# Side-chain changes in a nanobody directed at RaiA

The surface covered by the starting nanobody (VHH) comprises the N-terminal strand of its target, the helix beside that strand, and a stretch of the C-terminal region. The target is the ribosome-associated translation inhibitor RaiA from Moritella. All structures and outcomes described here are computed, and none comes from measurement.

Target sequence: MTFEITSKEIKVTAPMREKLAMKYAKLERFNIPMINPHVTITKDKNCIKKLEASIHLPQGQLLAVSEGEDLYAAITILGQKLERQLNKYSDKHAAHSSGKEQCRAGVISGEELPDEKVSDDELEVAEY

Starting nanobody: QVQLVETGGGLVQPGGSLRLSCTASGFTGEIYASRWVRQAPGKGLEWLSGIYPYGGSPTYADSVKGRFTISRDNAKNTLYLQMNSLQPDDTAVYFCAALIAFEDSSYGRFYFTYYWGQGTQVTVSS

Predicted starting complex, target first:
Amino acid sequence: MTFEITSKEIKVTAPMREKLAMKYAKLERFNIPMINPHVTITKDKNCIKKLEASIHLPQGQLLAVSEGEDLYAAITILGQKLERQLNKYSDKHAAHSSGKEQCRAGVISGEELPDEKVSDDELEVAEY
Amino acid sequence: QVQLVETGGGLVQPGGSLRLSCTASGFTGEIYASRWVRQAPGKGLEWLSGIYPYGGSPTYADSVKGRFTISRDNAKNTLYLQMNSLQPDDTAVYFCAALIAFEDSSYGRFYFTYYWGQGTQVTVSS
Repeated sequence: MTFEITSKEIKVTAPMREKLAMKYAKLERFNIPMINPHVTITKDKNCIKKLEASIHLPQGQLLAVSEGEDLYAAITILGQKLERQLNKYSDKHAAHSSGKEQCRAGVISGEELPDEKVSDDELEVAEY
Repeated sequence: QVQLVETGGGLVQPGGSLRLSCTASGFTGEIYASRWVRQAPGKGLEWLSGIYPYGGSPTYADSVKGRFTISRDNAKNTLYLQMNSLQPDDTAVYFCAALIAFEDSSYGRFYFTYYWGQGTQVTVSS
């Protein structure tokens, strides 16, 4: 799966690329085919950053938007929104007959991602 | 043309050790994540270990904790898997995978993709 990021007005620094890569890894763990996954990063006249995600799925799509002065925080919020939607999609479309999905190439069981930094970001948002 | 090549597989007796290598070439971007995955005969893909963004300690599947060690040499773009105390149920094809980012020549566009090697066979038998 190839995930495209477009950011014409904002240089995406190495730390931001690492954060985006971690979000990519979290989404890939769902083992759901994603068609033309794409994020656009823009800023407005007040330097507010806006991230727009569009991902097509076999029986649906994911659309999410986040905004903020801090691009780092905006990436975290976008990832949380995409994960929530993907969880809903997964529960609805893969709830039963899972034993019938043989020969799913690229389905990897048991992958454990480091949660510590992502959990801190999610906890910060959840404490609202 | 990104290429990952695994080496170091072979036949080993139970209790033995092997060191797998995976060398990545054919790209100018950075590697953001690396992982080892295996497929035993007639079974699905099993994740074993990975090195992920935010730099910390590698992660391991419970089935290999304490026996396998993942490491990486960034200067050589090479990922290693040291496998100790091998048992017959470790018999599998072992694959490496790397999450690589490419930047488009025009400013403001880049891509994330996992690339996979072809695998190396490990057989643990008396």

Numbering runs sequentially along each chain and follows no antibody scheme. In the starting model, the binder's third complementarity-determining loop (CDR3) pairs its backbone with target Phe3, Ile5 and Ser7, while CDR1 and CDR2 meet the helix. Each round makes changes to the template, the best design up to that point.

1. Phenylalanine in place of Tyr52 and tyrosine in place of Gly108 shift predicted binding very unfavorably. In CDR2, residue 52 loses its hydrogen bond to target Glu111 and moves against the helix. In CDR3, Tyr108 touches target Ser7 and Lys11 but lacks the backbone hydrogen bond that glycine makes with Ser7. The pose shifts, and weakened strand pairing may be the cost, although the two changes are not separated. The template stands.

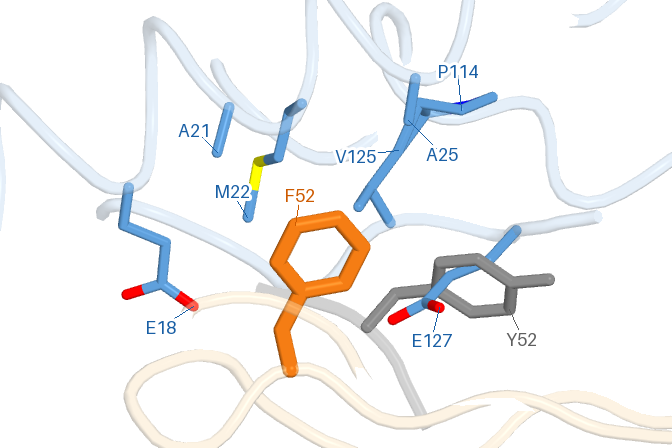
Phenylalanine (orange) in place of Tyr52 (gray), with target residues in blue, including Glu18, Met22 and Ala25. Only one of the repeated predictions is pictured each time, with dashes for its possible hydrogen bonds; only those that persist from model to model count as bonds in the text.

2. For the variant with phenylalanine in place of Tyr52, serine in place of Gly55 and serine in place of Arg109, the predicted strength of binding grows. Phe52 again meets the target helix, at Glu18, Ala21 and Met22, and Ser55 hydrogen bonds to target Glu18 where glycine has no lasting contact. In CDR3, Ser109 gives up a salt bridge with target Glu4 but gains hydrogen bonds to the backbone of target Ser7. The new bonds plausibly outweigh the losses, though no single change can be credited. All three enter the template.

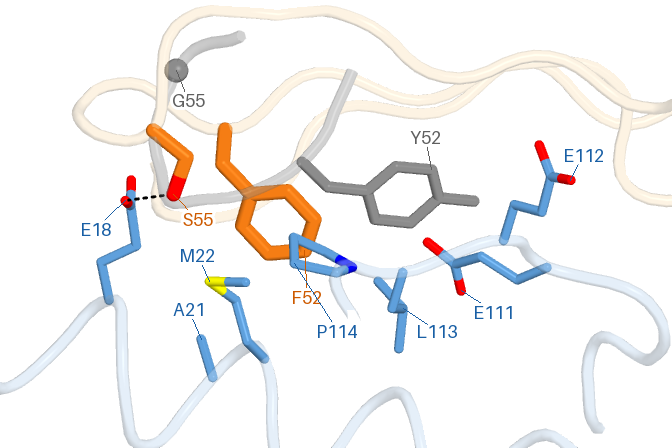
Phenylalanine in place of Tyr52 and serine in place of Gly55, with target residues including Glu18, Met22 and Glu111.

3. On this prediction, phenylalanine in place of Tyr32 and tyrosine in place of Phe112 would make binding much weaker. In the template, Tyr32 of CDR1 lies against target Ala14, Arg17 and Glu18, and Phe112 of CDR3 sits between strand and helix, among target Phe3, Ile5, Leu20 and Ala21. A hydroxyl may be unwelcome in that nonpolar site, but the variant cannot be placed reliably, and either change could be responsible. Neither is kept.

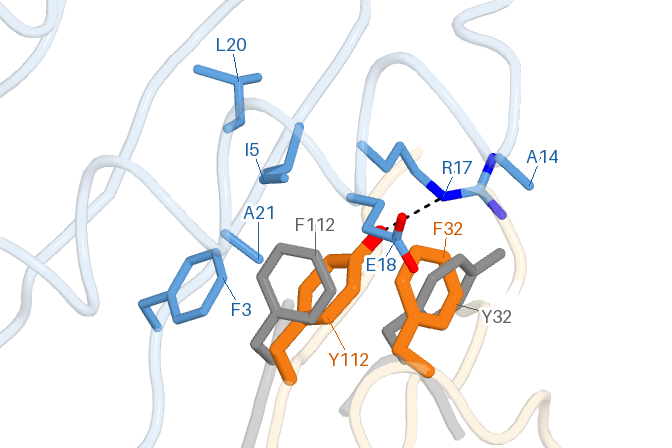
Tyrosine in place of Phe112 and phenylalanine in place of Tyr32, with target residues including Phe3, Ile5, Arg17 and Leu20.

4. Threonine in place of Pro58 and arginine in place of Thr113 give a predicted improvement on the template. Position 58, in CDR2, makes no persistent contact with the target before or after. In CDR3, Thr113 only grazes target Met1 and Thr2, whereas the longer arginine hydrogen bonds to Thr2. That bond is the more visible explanation, although an indirect effect of removing the proline remains possible. Both changes are carried forward.

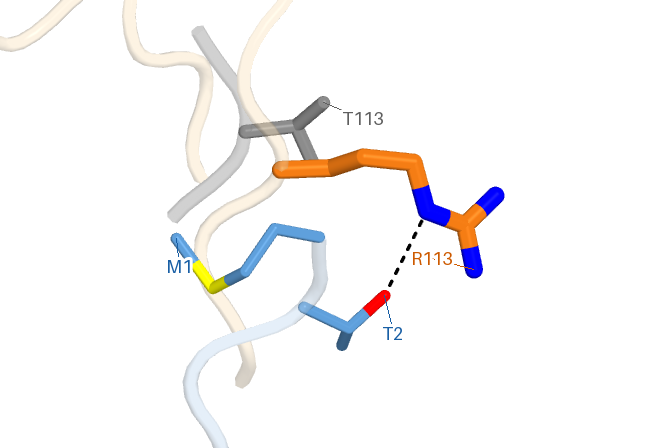
Arginine in place of Thr113, beside target Met1 and Thr2.

5. Lysine in place of Ser55 and valine in place of Phe112, introduced into the template, shift predicted binding very unfavorably. No dependable pose emerges, so any explanation rests on the old contacts. Valine is probably too short to fill the space that the ring occupies between strand and helix. Lysine, despite its complementary charge, may not reproduce the serine's close hydrogen bonds with target Glu18. The template is retained.

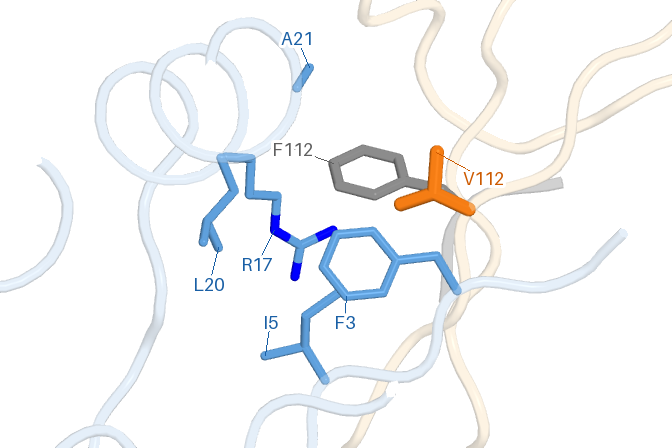
Valine in place of Phe112, overlaid on the template's pose, with target Phe3, Ile5, Arg17, Leu20 and Ala21.

6. With tyrosine in place of Leu99 and threonine in place of Ser109, both in CDR3, the computed strength of binding shrinks sharply. Leu99 rests on target Ala21 and Tyr24, while the larger tyrosine contacts Tyr24 and Ala25 and hydrogen bonds to Glu28. Thr109 loses the serine's bonds to target Ser7, and binder Tyr107 leaves target Glu9 and Ile10. Loosening along the strand and the loop after it may outweigh the new bond at the helix. Both changes are dropped.

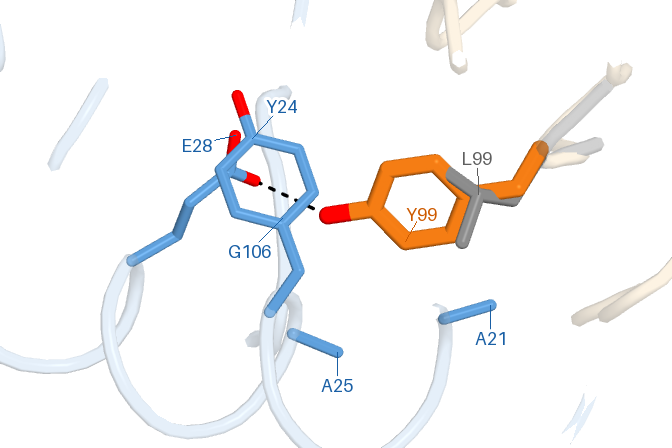
Tyrosine in place of Leu99, with the old binder overlaid on the new pose near target Ala21, Tyr24, Ala25 and Glu28.

7. Phenylalanine in place of Tyr32, now alone, is predicted to make binding much weaker. The ring still lies against target Ala14, Arg17 and Glu18, and the only contact lost is between binder Tyr107 and target Ile10. The hydroxyl therefore appears to matter, although the contacts do not show why. Tyr32 stays.

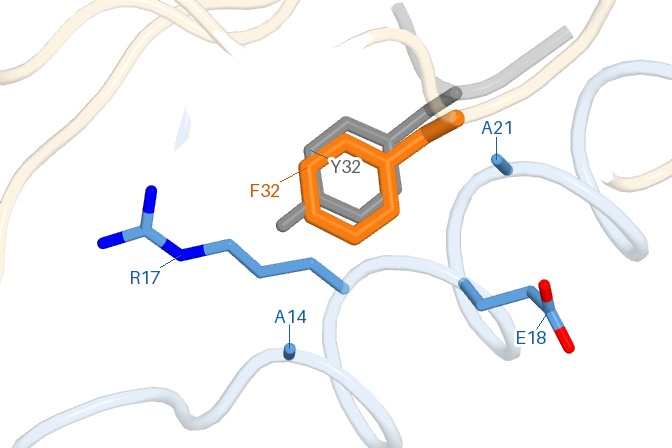
Phenylalanine in place of Tyr32, with target Ala14, Arg17, Glu18 and Ala21.

8. Proline in place of Ser106, arginine in place of Ser109 and histidine in place of Arg113 amount to a large predicted regression from the template. Of these CDR3 positions, 106 has no stable contact in either form, and 113 keeps its hydrogen bond to target Thr2 while adding one to Met1. Arg109 still touches target Thr6 but loses the bonds to Ser7, and binder Tyr107 again leaves target Glu9 and Ile10. The resemblance to round 6 points to position 109 without isolating it. None of the changes is kept.

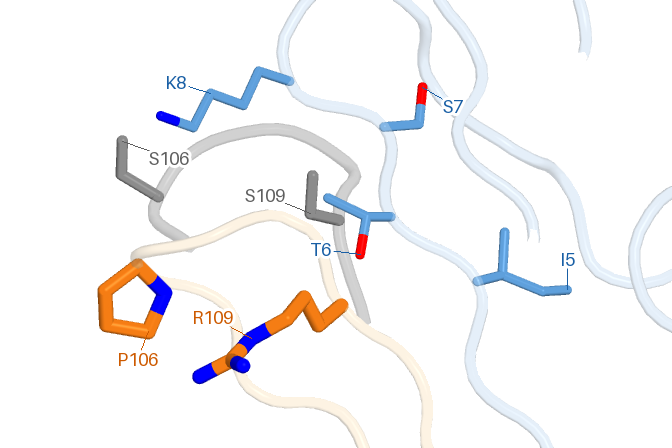
Arginine in place of Ser109 and proline in place of Ser106, with target Ile5 through Lys8.

9. Methionine in place of Phe110 and glutamine in place of Phe112 shift modelled binding very unfavorably. In the template, these CDR3 residues pair their backbones with target Ile5 and Phe3, and their rings cover a patch that includes target Ile5, Val12 and Leu20. Flexible methionine and polar glutamine probably fit this largely hydrophobic surface less well, though the variant's position is too uncertain to show new contacts. Both phenylalanines remain.

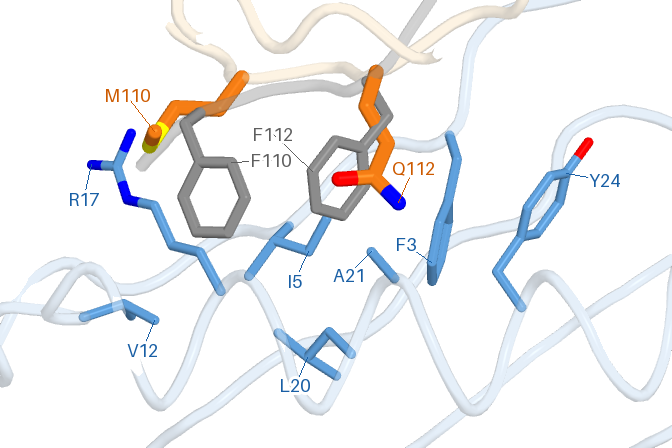
Glutamine in place of Phe112 and methionine in place of Phe110, overlaid on the template's pose near target Phe3, Ile5, Val12 and Leu20.

10. For the variant with aspartate in place of Ser109, the expected strength of binding shrinks greatly. Aspartate keeps a hydrogen bond to the backbone of target Ser7, but the bond between the two backbones disappears. The pose shifts, and binder Tyr107 parts from target Lys8, Glu9 and Ile10. This single change shows that position 109 is sensitive, perhaps because a small, neutral side chain lets the backbones approach closely. Serine is retained.

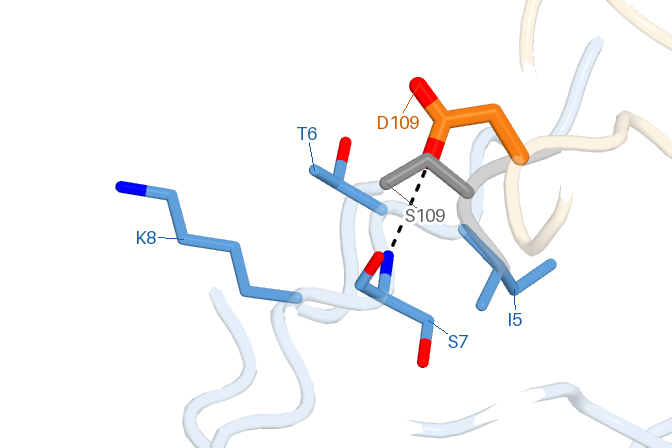
Aspartate in place of Ser109, with target Ile5, Thr6, Ser7 and Lys8.

11. On this prediction, aspartate in place of Tyr114 would make binding stronger. The tyrosine, late in CDR3, only brushes target Met1 and Glu28. With aspartate the pose shifts and a backbone hydrogen bond forms with target Met1, extending the pairing to the start of the chain. That gain seems to outweigh placing a negative charge near target Glu28. Asp114 joins the template.

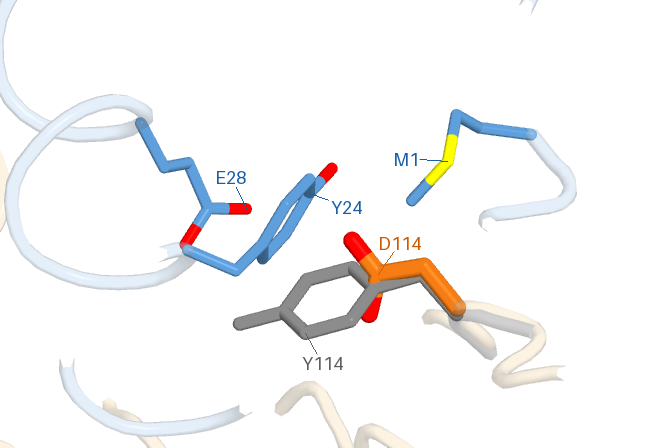
Aspartate in place of Tyr114, with target Met1, Tyr24 and Glu28.

12. Tyrosine in place of Phe52 and tyrosine in place of Gly108 leave predicted binding about level with the template. Tyr52 keeps contact with target Glu18 and Met22 but not Ala25. Unlike in round 1, Tyr108 preserves the backbone bond with target Ser7. It also covers target Glu9, Ile10 and Lys11, which binder Tyr107 relinquishes, so one ring appears simply to stand in for another. The template is unchanged.

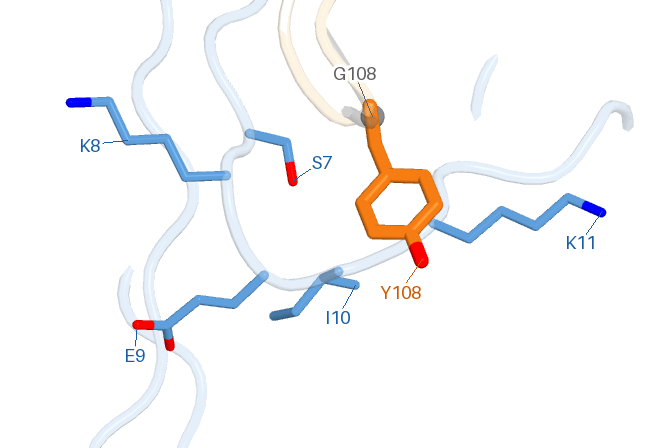
Tyrosine in place of Gly108, with target Ser7 through Lys11.

13. Glutamine in place of Tyr32 shifts predicted binding very unfavorably. Where the ring lies against target Ala14, Arg17 and Glu18, glutamine makes only glancing contact with the helix. Target Arg17 also loses its salt bridge with binder Glu103 and its contact with binder Phe112. Taken with round 7, this suggests that neither a ring nor a polar group alone replaces tyrosine, which is kept.

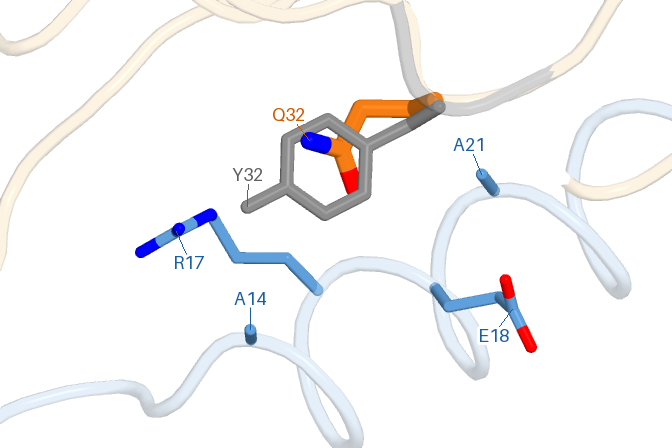
Glutamine in place of Tyr32, with the old binder overlaid on the new pose near target Ala14, Arg17, Glu18 and Ala21.

14. With glutamate in place of Pro53 and aspartate in place of Ser109, the computed strength of binding falls steeply, and no trustworthy pose is found. Pro53 of CDR2 lightly touches target Glu18, which could repel a glutamate. Ser109 bonds to target Ser7, and aspartate there is already costly in round 10, so the part played by position 53 is unknown. Neither change is adopted.

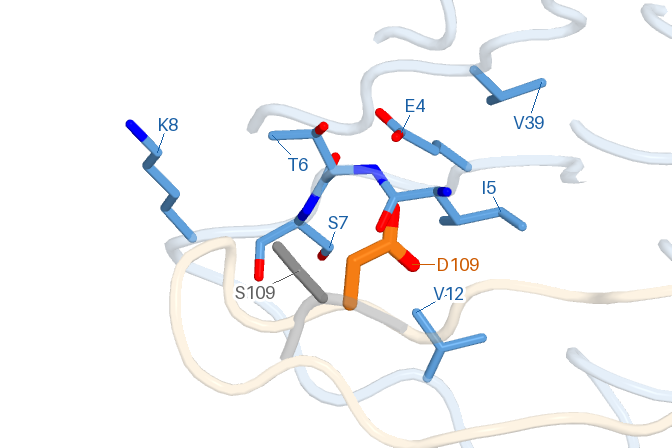
Aspartate in place of Ser109, overlaid on the template's pose, with target residues including Glu4 through Lys8.

15. Tyrosine in place of Phe52, glycine in place of Tyr107 and tyrosine in place of Gly108 would, as modelled, make binding weaker. Tyr107 lies along target Lys8 to Lys11 and hydrogen bonds to Lys11, whereas glycine scarcely reaches the target. Tyr108 covers part of that loop, but the pose shifts and binder residues 108 and 109 both lose their backbone pairing with target Ser7. Only Gly107 distinguishes this variant from that of round 12, so in this setting Tyr107 probably helps hold CDR3 in register. The template stands.

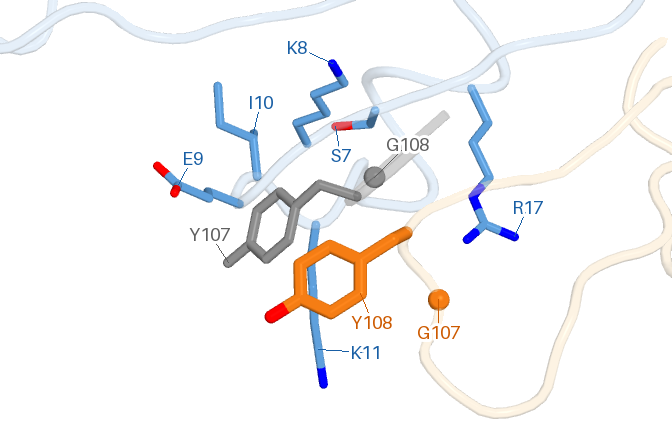
Tyrosine in place of Gly108 and glycine in place of Tyr107, with target Ser7 through Lys11 and Arg17.

The best design overall is the template from round 11, which differs from the start by Phe52, Ser55, Thr58, Ser109, Arg113 and Asp114. It is predicted to bind far better than the starting nanobody, and its interface is modelled with confidence.

Final nanobody: QVQLVETGGGLVQPGGSLRLSCTASGFTGEIYASRWVRQAPGKGLEWLSGIFPYSGSTTYADSVKGRFTISRDNAKNTLYLQMNSLQPDDTAVYFCAALIAFEDSSYGSFYFRDYWGQGTQVTVSS

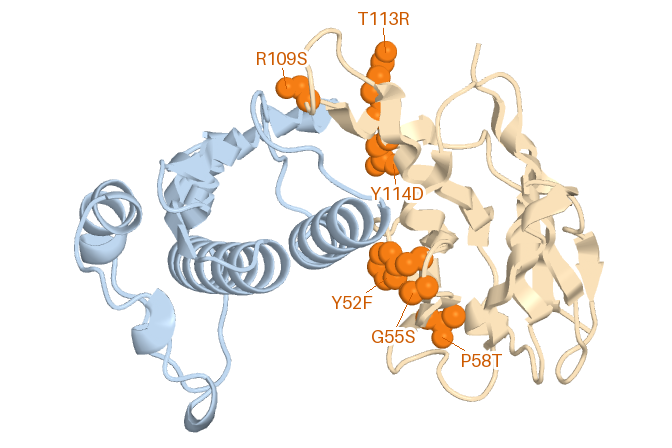
The final complex, with the target in pale blue, the binder in pale orange and the side chains that differ from the start as orange spheres.

The predictions favor a binder whose CDR3 pairs with the target backbone from Met1 to Ser7, through binder positions 114, 112, 110, 109 and 108. Aspartate serves better than tyrosine at 114, and small, neutral serine is preferred at 109. Phenylalanines at 110 and 112 cover the hydrophobic surface between strand and helix, although their replacements are tested only alongside other changes. Binder Tyr107 lies along the loop beyond the strand, and position 108 appears to tolerate a ring when its backbone bond survives.

At the helix, the predictions favor tyrosine at binder position 32, with an aromatic ring at 52 and serine at 55 around target Glu18, though the last two are never isolated. Binder Leu99 adds nonpolar contact, and binder Glu103 and Arg35 form salt bridges with target Arg17 and Glu28, respectively. The clearest changes to avoid are phenylalanine or glutamine at 32 and aspartate at 109. Smaller or more polar residues at 112 and glycine at 107 also appear unfavorable, as does any new contact gained at the expense of backbone pairing with target Ser7.